Target: MORN motif-containing protein from Leptolyngbyaceae (the sequence may be one domain of it): MHFDRRFTKAAVLALASAATLYALPSMAQDKGNLPSCNRRNSGRWICVYGVKGAPDGGPYKSFEGNISNGIPNGSGVLVFTNDDRYEGTVRNGVPQGRGMFVFANGDRYEGTVKKGKPDGYGTFSFDDGSRYQGALLAGQPHGYGTFRFQDKTVYQGLFYLGQAKGQGTYKTTEVVCSGRFFSSELSGRGNCRFEDGTRYTGEFRAGIPGGRGVMRYPNGGRFAGEFRDGQPYVPGKK
Starting nanobody, with residues numbered sequentially along the chain: DVQLQASGGGSVQAGGSLRLSCVASQNISRFFILGWYRQVPGSQRERVALIFLAKASYAGSVEGRFTISRDNAKNSIYLQMNNLKPEDSAVYYCRALNAENYWGQGTQVTVSS

This is the structural model for those sequences.
């Protein structure tokens, strides 16, 4: 089967517009880039992909594991040309099923994988110590999830295509805000509760009171107006 | 397809300041991670600063000296580097992550003692 150059080019451009890819099956299996594979006594294979046939940084440097019809298929370890690593299930040369990525920059992913990308449910652990756990689509948060920051601040709620968008809760050491979030800048609207019993209703900025709102204090006092950085803002007064 | 163009590197004496800029070809509000990394030849690329969901975090070696920021209207990410030290000399790369992991081409920072 040969792709028409016109059809293949259009299809690849359409697919590639959404992704920087670990592997597309067709990109990994150029005949000039076929691996040299050797079978061990254990029944596992070790494949090393040709250096000369990978001028554009083809997806794989090596594979160790199961093969079928000369192609990685089953369980194994893929090392990518960018030094990313994948350990887990591989189907027709592509990470698929359950597995773990260790990215060259120090990030990790563990969970379900589809078409070479984090997809379904899993955990990203970032090199700064923060982590995301939850639903994923095509490599990014999508659906319900929890993002834990290095300082133990937590966002828990809906994501839409990588953005904190929808119903959610943002918890710091001082305040908990719940409501509707509009974007990854954590703008939103809803209610906040402070550790001292102070309550806020209104707009969020960076996950805390910011914009227009009303703050009600435990002593019965209140402030209605503009907020910045979680505090009432009164022009000309600091 | 997203292109990141980093600039603002250069040579400076220890104790000096530089401000790096990274301009994206697309709206940066759609990325859930934005950041800066650095690399010395022969070493692994290391994290300098990240923004996750409007919250910044820093490597311990730069905390208090460096500030990451963003300007969504200009599709730009910045790194303000103050009180620079010779060990801050490196190629600095900006990063943006959504479905894909995008890197800038890098900008050299050289700090003389």
């Amino acid at each position: 089967m040969h792709f028409d150059r016109r059809f293949t080019k259009a299809a690849v451009l359409a697919l590639a517009s959404a992704a920087t890819l670990y592997a597309l099956p067709s990109m990994a299996q150029d005949k000039g880039n076929l691996p040299s594979c050797n079978r061990r006594n254990s029944g596992r294979w070790i494949c090393v992909y040709g250096v000369k046939g990978a001028p554009d940084g083809g997806p794989y440097k090596s594979f160790e594991g199961n093969i079928s019809n000369g192609i990685p298929n089953g369980s194994g370890v893929l090392v990518f040309t960018n030094d990313d690593r994948y350990e887990g299930t591989v189907r027709n040369g592509v990470p698929q099923g359950r597995g773990m990525f260790v990215f060259a920059n120090g990030d990790r992913y563990e969970g379900t994988v589809k078409k070479g990308k984090p997809d379904g449910y899993g955990t990203f652990s970032f090199d700064d110590g923060s982590r995301y756990q939850g639903a994923l689509l095509a490599g990014q948060p999508h659906g319900y999830g929890t993002f834990r920051f290095q300082d133990k601040t937590v966002y828990q709620g809906l994501f839409y295509l990588g953005q904190a968008k929808g119903q959610g809760t943002y918890k710091t050491t001082e305040v908990v805000c719940s409501g509707r979030f509009f974007s990854s800048e954590l703008s939103g609207r809803g209610n906040c509760r402070f550790e001292d019993g102070t309550r806020y209703t209104g707009e969020f900025r960076a996950g805390i009171p910011g914009g227009r709102g009303v703050m009600r204090y435990p002593n019965g006092g209140r402030f209605a107006g503009e907020f910045r950085d979680g505090q009432p803002y009164v022009p000309g007064k600091k | 397809d997203v292109q990141l163009q980093a600039s603002g590197g250069g040579s400076v004496q220890a104790g000096g300041s530089l401000r790096l800029s990274c301009v994206a070809s697309q709206n940066i509000s759609r990325f859930f991670i934005l950041g800066w990394y650095r690399q010395v030849p022969g070493s692994q690329r290391e994290r300098v600063a990240l923004i996750f969901l409007a919250k910044a975090s820093y490597a311990g070696s730069v905390e208090g000296r460096f500030t990451i920021s963003r300007d969504n209207a200009k599709n730009s990410i910045y790194l303000q580097m103050n009180n620079l030290k010779p060990e801050d000399s490196a190629v600095y790369y900006c990063r943006a992550l959504n479905a894909e992991n995008y890197w800038g081409q890098g900008t050299q920072v050289t700090v003389s003692s």

All structures and binding effects described here are computed, not measured, and they may be wrong.

## Round 1: Phe52Tyr

Phe52 sits in CDR2. In the starting design its ring lies against the target's Phe126, Phe147 and Phe149, with Asp128 and Ser130 at the edge of the same patch. Phe52Tyr keeps the ring and adds a hydroxyl.

The mutation is predicted to leave binding about where it was, so the starting design remains the running best. The modelled pose shifts. Tyr52 now hydrogen-bonds to the target's Asp128 and Ser130 and still touches Phe147, but it loses Phe126 and Phe149. A likely reading is that the new polar contacts roughly pay for the lost aromatic ones.

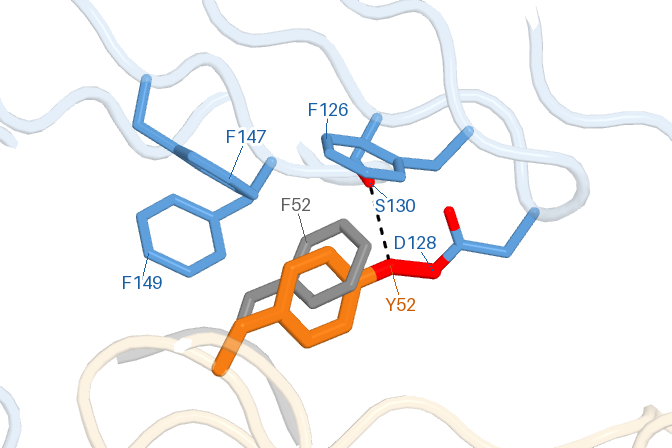
Phe52Tyr, with the old side chain in gray, the new one in orange and the target's Phe126, Asp128, Ser130, Phe147 and Phe149 in blue. Here and below, any dashes link polar atoms that lie close in one sampled model; the description keeps to bonds found in a majority of the models.

## Round 2: Ala99Leu

Ala99 is a small CDR3 residue whose backbone hydrogen-bonds to the target's Gln140, in a loop. Ala99Leu puts a much bulkier, greasy side chain at that point.

By the model, the variant is less likely to bind, and the running best stays as it was. Leu99 has no reliably predicted position, so its contacts can't be read. Since the original bond comes from the backbone, the added bulk is the more likely problem: it may not fit where the chain runs close to the loop.

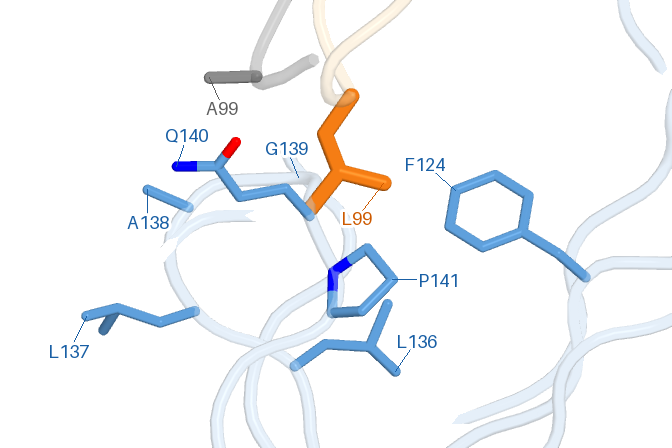
Ala99Leu, laid onto the earlier design's pose, near the target's Phe124, Ala138, Gly139, Gln140 and Pro141.

## Round 3: Tyr58Leu and Arg95Lys

Two mutations arrive together. Tyr58, in CDR2, makes only slight contact with the target's Gln150. Arg95, in CDR3, forms a salt bridge with the target's Asp107. Tyr58Leu swaps an aromatic side chain for an aliphatic one, while Arg95Lys keeps the positive charge.

The pair is predicted to bind about as well as the running best, which is not replaced. Lys95 still pairs with Asp107, Leu58 has no lasting contact with the target, and the binder's framework residue Tyr37 gains a hydrogen bond to the target's Asn105. The preserved charge at 95 probably helps explain why so little changes, though the two mutations are not separated here.

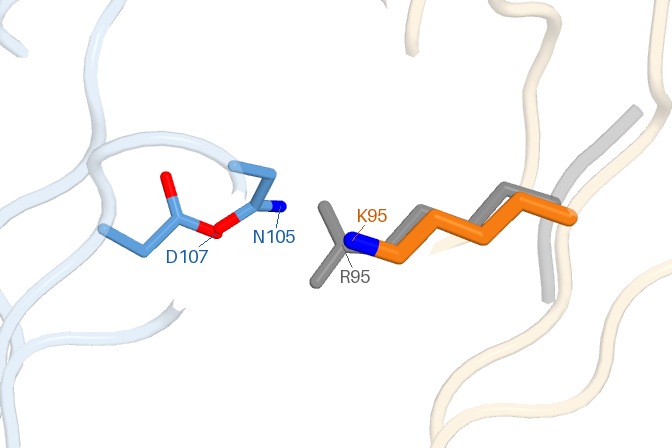
Arg95Lys beside the target's Asn105 and Asp107.

## Round 4: Phe32Leu

Phe32, in CDR1, rests against the target's Phe126, Pro141 and Gly162. Phe32Leu keeps the side chain hydrophobic but removes the aromatic ring.

The variant is predicted to bind more weakly, and it is not carried forward. The model gives no dependable placement for Leu32, so individual lost contacts can't be listed. The smaller, non-aromatic side chain probably covers this patch less well.

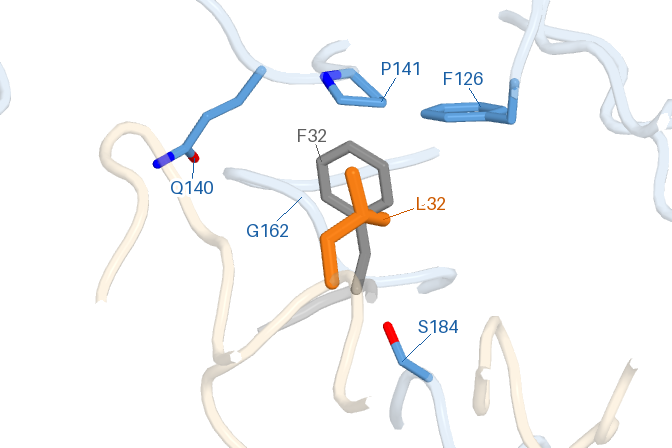
Phe32Leu near the target's Phe126, Gln140, Pro141, Gly162 and Ser184.

## Round 5: Phe32Gln and Arg95Thr

Both positions have been seen before: Phe32 against Phe126, Pro141 and Gly162, and Arg95 paired with Asp107. Phe32Gln replaces the ring with a polar chain, and Arg95Thr replaces a long charged side chain with a short neutral one.

Together they are predicted to destabilize the complex, and the running best is kept. Neither new residue is placed with any certainty. Threonine cannot form a salt bridge with Asp107, and glutamine is a poor match for a hydrophobic patch, so either loss could contribute. The round does not show how much belongs to each.

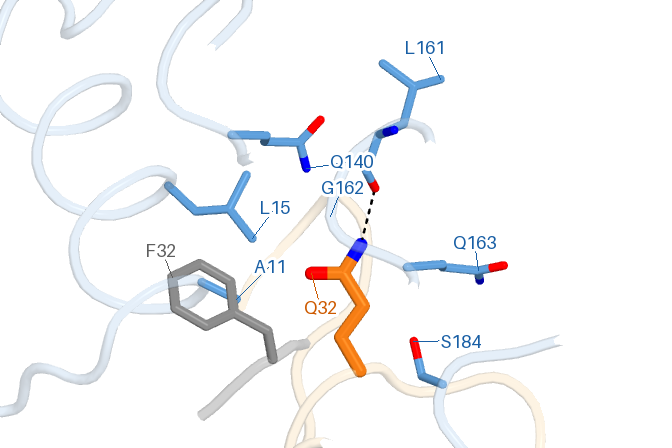
Phe32Gln near the target's Leu161, Gly162, Gln163, Gln140 and Ser184.

## Round 6: Leu53Pro

Leu53, in CDR2, reaches into a greasy pocket on the target formed by Phe147, Phe149, Phe159 and Leu186, with Ser184 alongside. Leu53Pro puts a shorter, rigid ring there.

The model expects weaker binding, so the running best is unchanged. Pro53 has no trustworthy position. Proline is smaller than leucine and restricts the backbone, so it probably fills the pocket poorly, and it may also disturb the loop that carries it.

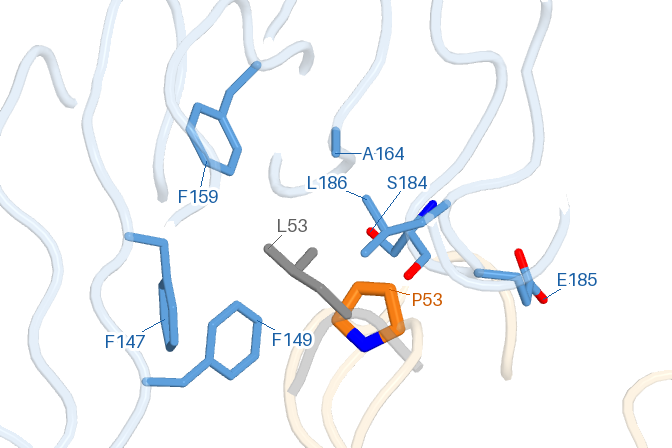
Leu53Pro, laid onto the earlier design's pose, near the target's Phe147, Phe149, Phe159, Ser184 and Leu186.

## Round 7: Phe32Trp

Position 32 comes up again, with Phe32 still against Phe126, Pro141 and Gly162. Phe32Trp enlarges the aromatic surface instead of removing it.

This mutation is predicted to stabilize the complex by a large margin, and it becomes the running best. Trp32 keeps all three earlier contacts and adds the target's Phe124 and Phe147. Nearby, the backbone of the binder's Ser29 gains a hydrogen bond to the target's Gln163. The larger ring system probably covers more of this aromatic patch than phenylalanine can.

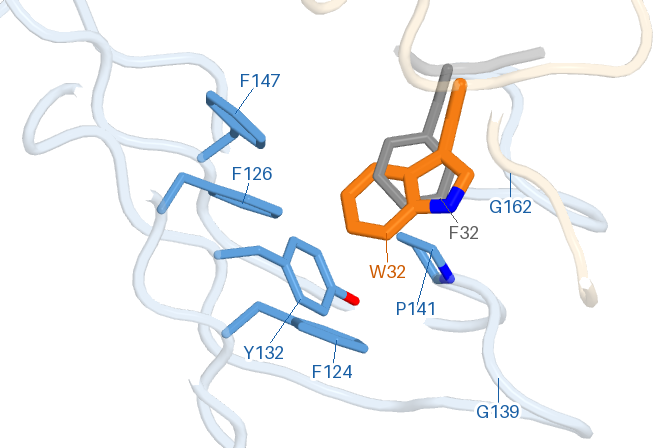
Phe32Trp among the target's Phe124, Phe126, Pro141, Phe147 and Gly162.

## Round 8: Phe52Lys and Ser57Pro

In the design carrying Trp32, Phe52 touches the target's Phe126, Asp128, Phe147 and Phe149. Ser57, also in CDR2, hydrogen-bonds to Asp128. Phe52Lys trades the ring for a flexible positive charge, and Ser57Pro removes the serine hydroxyl.

The pair is predicted to bind far more weakly, and the Trp32 design remains the running best. Neither new side chain has a reliable placement. Lysine is a poor substitute for an aromatic ring among phenylalanines, even with an aspartate nearby, and proline has no hydroxyl with which to bond to Asp128. Their separate shares of the loss are unknown.

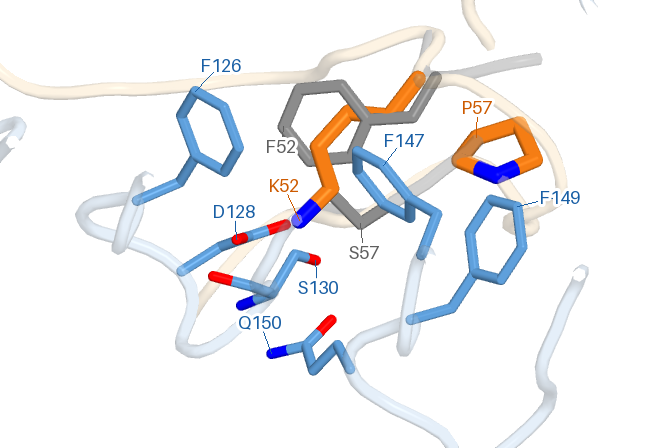
Phe52Lys and Ser57Pro, laid onto the earlier design's pose, near the target's Phe126, Asp128, Ser130, Phe147 and Phe149.

## Round 9: Phe52Tyr and Asn98Gly

Phe52Tyr returns, this time alongside Trp32 and paired with a CDR3 mutation. Phe52 has the contacts described in the previous round, while Asn98 only grazes the target's Gly139 and Gln140. Asn98Gly removes that side chain altogether.

The variant is predicted to bind more tightly, and both mutations are carried forward in the new running best. Tyr52 hydrogen-bonds to Asp128 and stays against Ser130, Phe147 and Phe149, though Phe126 drops out of its contacts. Gly98 touches the target as lightly as Asn98 did. The tyrosine's mix of ring and hydroxyl suits this half-greasy, half-polar spot, but Phe52Tyr made little difference alone in the starting design, so the gain can't be assigned to either mutation.

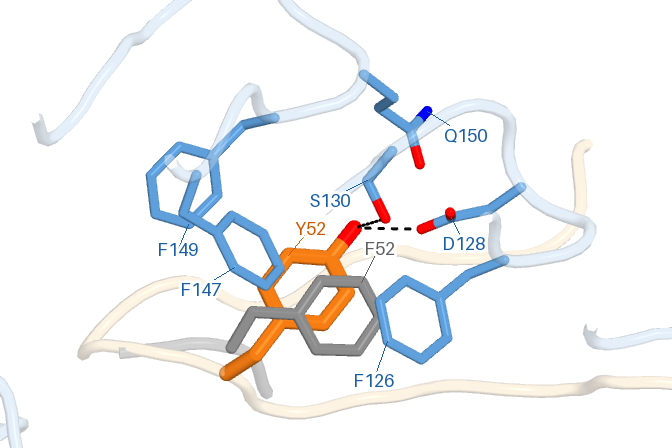
Phe52Tyr near the target's Phe126, Asp128, Ser130, Phe147 and Phe149.

## Round 10: Ser29Glu

Ser29, in CDR1, meets the target through its backbone, which hydrogen-bonds to Gln163. Ser29Glu adds a longer, negatively charged side chain.

Predicted binding is essentially unchanged, so Ser29 stays in the running best. The backbone bond to Gln163 is still there with Glu29. Because that contact does not depend on the side chain, a neutral result is reasonable.

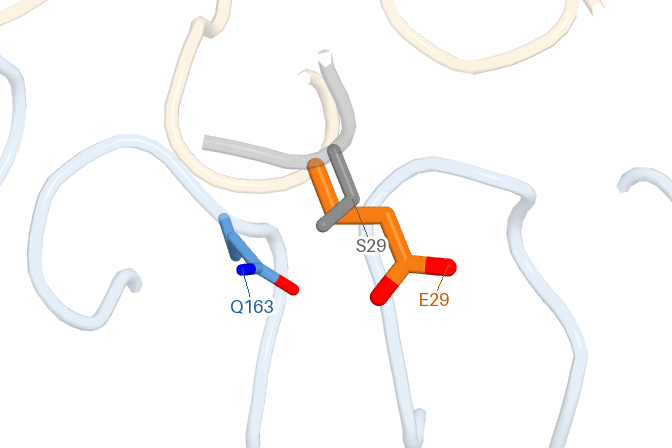
Ser29Glu beside the target's Gln163.

## Round 11: Tyr58His

Tyr58 still has only its faint contact with the target's Gln150. Tyr58His replaces the phenol with a smaller, more polar ring.

The model sees no real difference from the running best, which keeps Tyr58. His58 makes no steady contact with the target. There was little contact to lose, which probably explains the flat result.

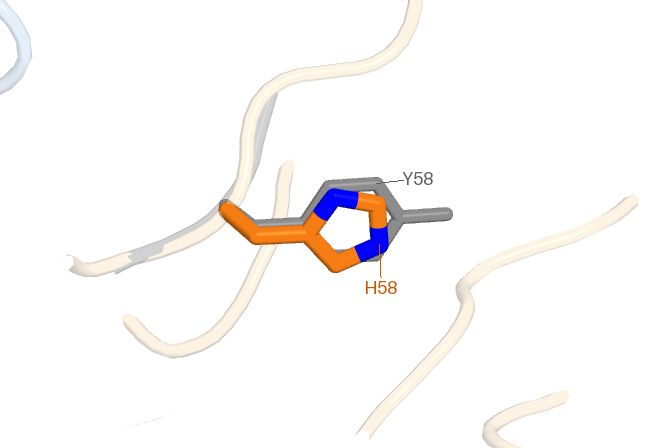
Tyr58His, with no target residue close enough to be drawn.

## Round 12: Trp32Leu

By now Trp32 touches the target's Phe124, Phe126, Tyr132, Pro141, Phe147 and Gly162. Trp32Leu tests leucine at this position again, now in the improved design.

The mutation is predicted to destabilize the complex strongly, and Trp32 is retained. Leu32 reaches only Pro141 and Phe147. The Ser29 backbone bond to Gln163 disappears as well, as does the contact between the binder's Leu53 and the target's Phe159. Leucine is probably too small, and lacks the aromatic surface, to hold this patch.

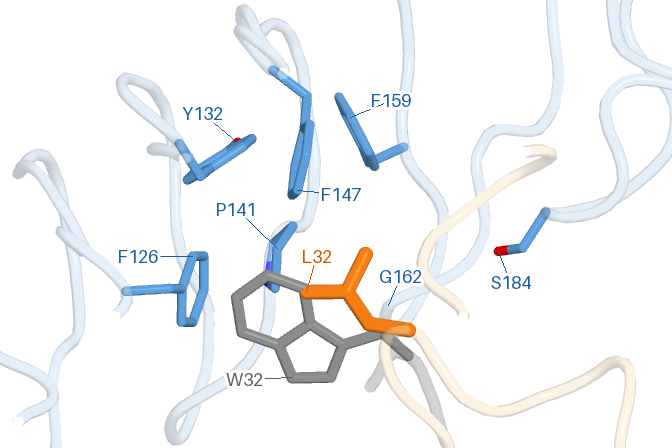
Trp32Leu near the target's Phe126, Tyr132, Pro141, Phe147 and Gly162.

## Round 13: Ile33Val

Ile33, next to Trp32 in CDR1, rests against the target's Phe126. Ile33Val trims the side chain slightly and keeps it branched and hydrophobic.

The variant is more likely to bind, by the model, and becomes the running best. Val33 keeps the contact with Phe126. The differences appear in CDR3, where the binder's Leu97 now meets the target's Phe124 and Ala99 settles against Gln140. The slimmer side chain may let the neighboring loops sit better, but the contacts don't show this directly.

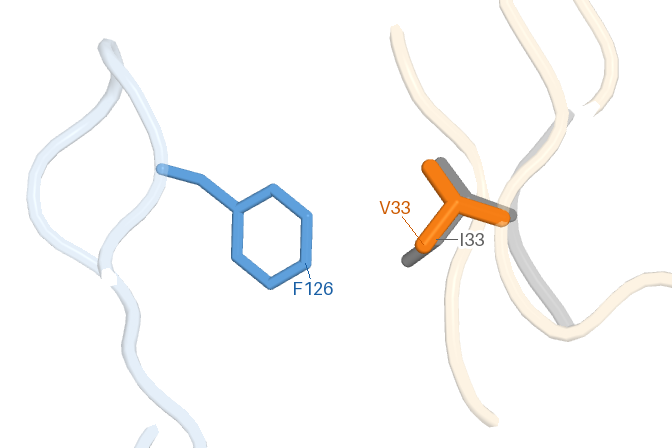
Ile33Val beside the target's Phe126.

## Round 14: Trp32Leu and Tyr52Lys

Two aromatic residues change at once. Trp32 covers Phe124, Phe126, Pro141, Phe147 and Gly162, while Tyr52 hydrogen-bonds to Asp128 and Ser130 and lies against Phe147 and Phe149. Trp32Leu and Tyr52Lys replace them with an aliphatic and a charged side chain.

The double variant is predicted to bind far more weakly, and the running best stands. The pose shifts: Leu32 keeps only Pro141, and the CDR3 contacts from Leu97 and Ala99 are lost. Lys52 does form a salt bridge with Asp128 and touches Phe126 and Phe147, yet that charge pairing evidently does not make up for the combined losses.

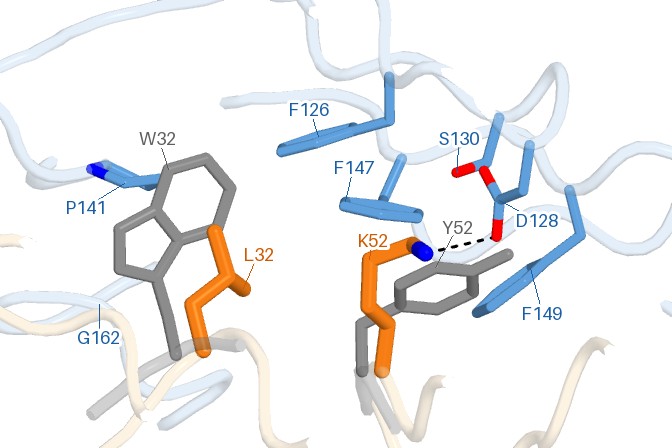
Trp32Leu and Tyr52Lys near the target's Phe126, Asp128, Ser130, Pro141, Phe147 and Phe149.

## The final design and what the target wants

The overall best is the Round 13 design, which carries Phe32Trp, Phe52Tyr, Asn98Gly and Ile33Val and is predicted to bind far more tightly than the starting nanobody: DVQLQASGGGSVQAGGSLRLSCVASQNISRFWVLGWYRQVPGSQRERVALIYLAKASYAGSVEGRFTISRDNAKNSIYLQMNNLKPEDSAVYYCRALGAENYWGQGTQVTVSS

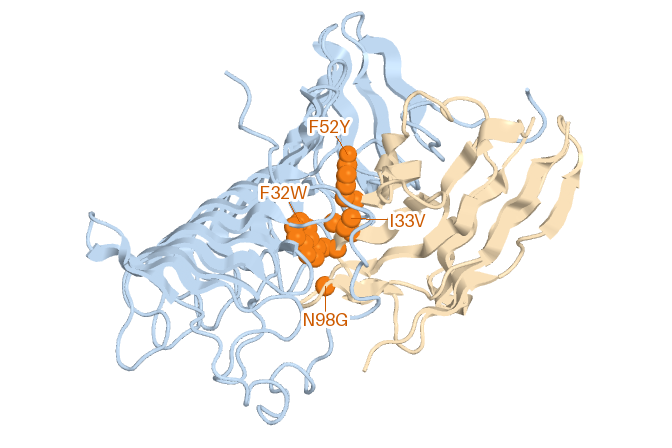
The whole final complex, with the target in pale blue, the binder in pale orange and the changed side chains as orange spheres.

The predictions favor a binder that covers the target's phenylalanine-rich surface with large hydrophobic side chains. Position 32 matters most clearly: tryptophan is best, phenylalanine is weaker, and leucine loses ground in both designs where it is tried alone. Glutamine also does badly there, though only alongside Arg95Thr. Position 33 favors valine over isoleucine, and position 53 favors leucine over proline.

Position 52 needs an aromatic ring that can sit beside both phenylalanines and Asp128. Tyrosine does this in the final design, although its own share of the gain is unresolved. Lysine is best avoided, with the caution that it appears only in pairs.

Around this core, the target's acidic residues call for positive charge. In the final model, the binder's Arg47, Lys55, Arg70 and Arg95 pair with Asp127, Asp151, Glu185 and Asp107. Only position 95 is varied, and always with a second mutation: lysine seems tolerated, while threonine is doubtful. Ser57 bonds to Asp128 and is worth keeping, though its loss is never tested alone.

Position 99 should stay small, since leucine is predicted to hurt. Positions 29 and 58 are more forgiving and offer room for changes made for other reasons.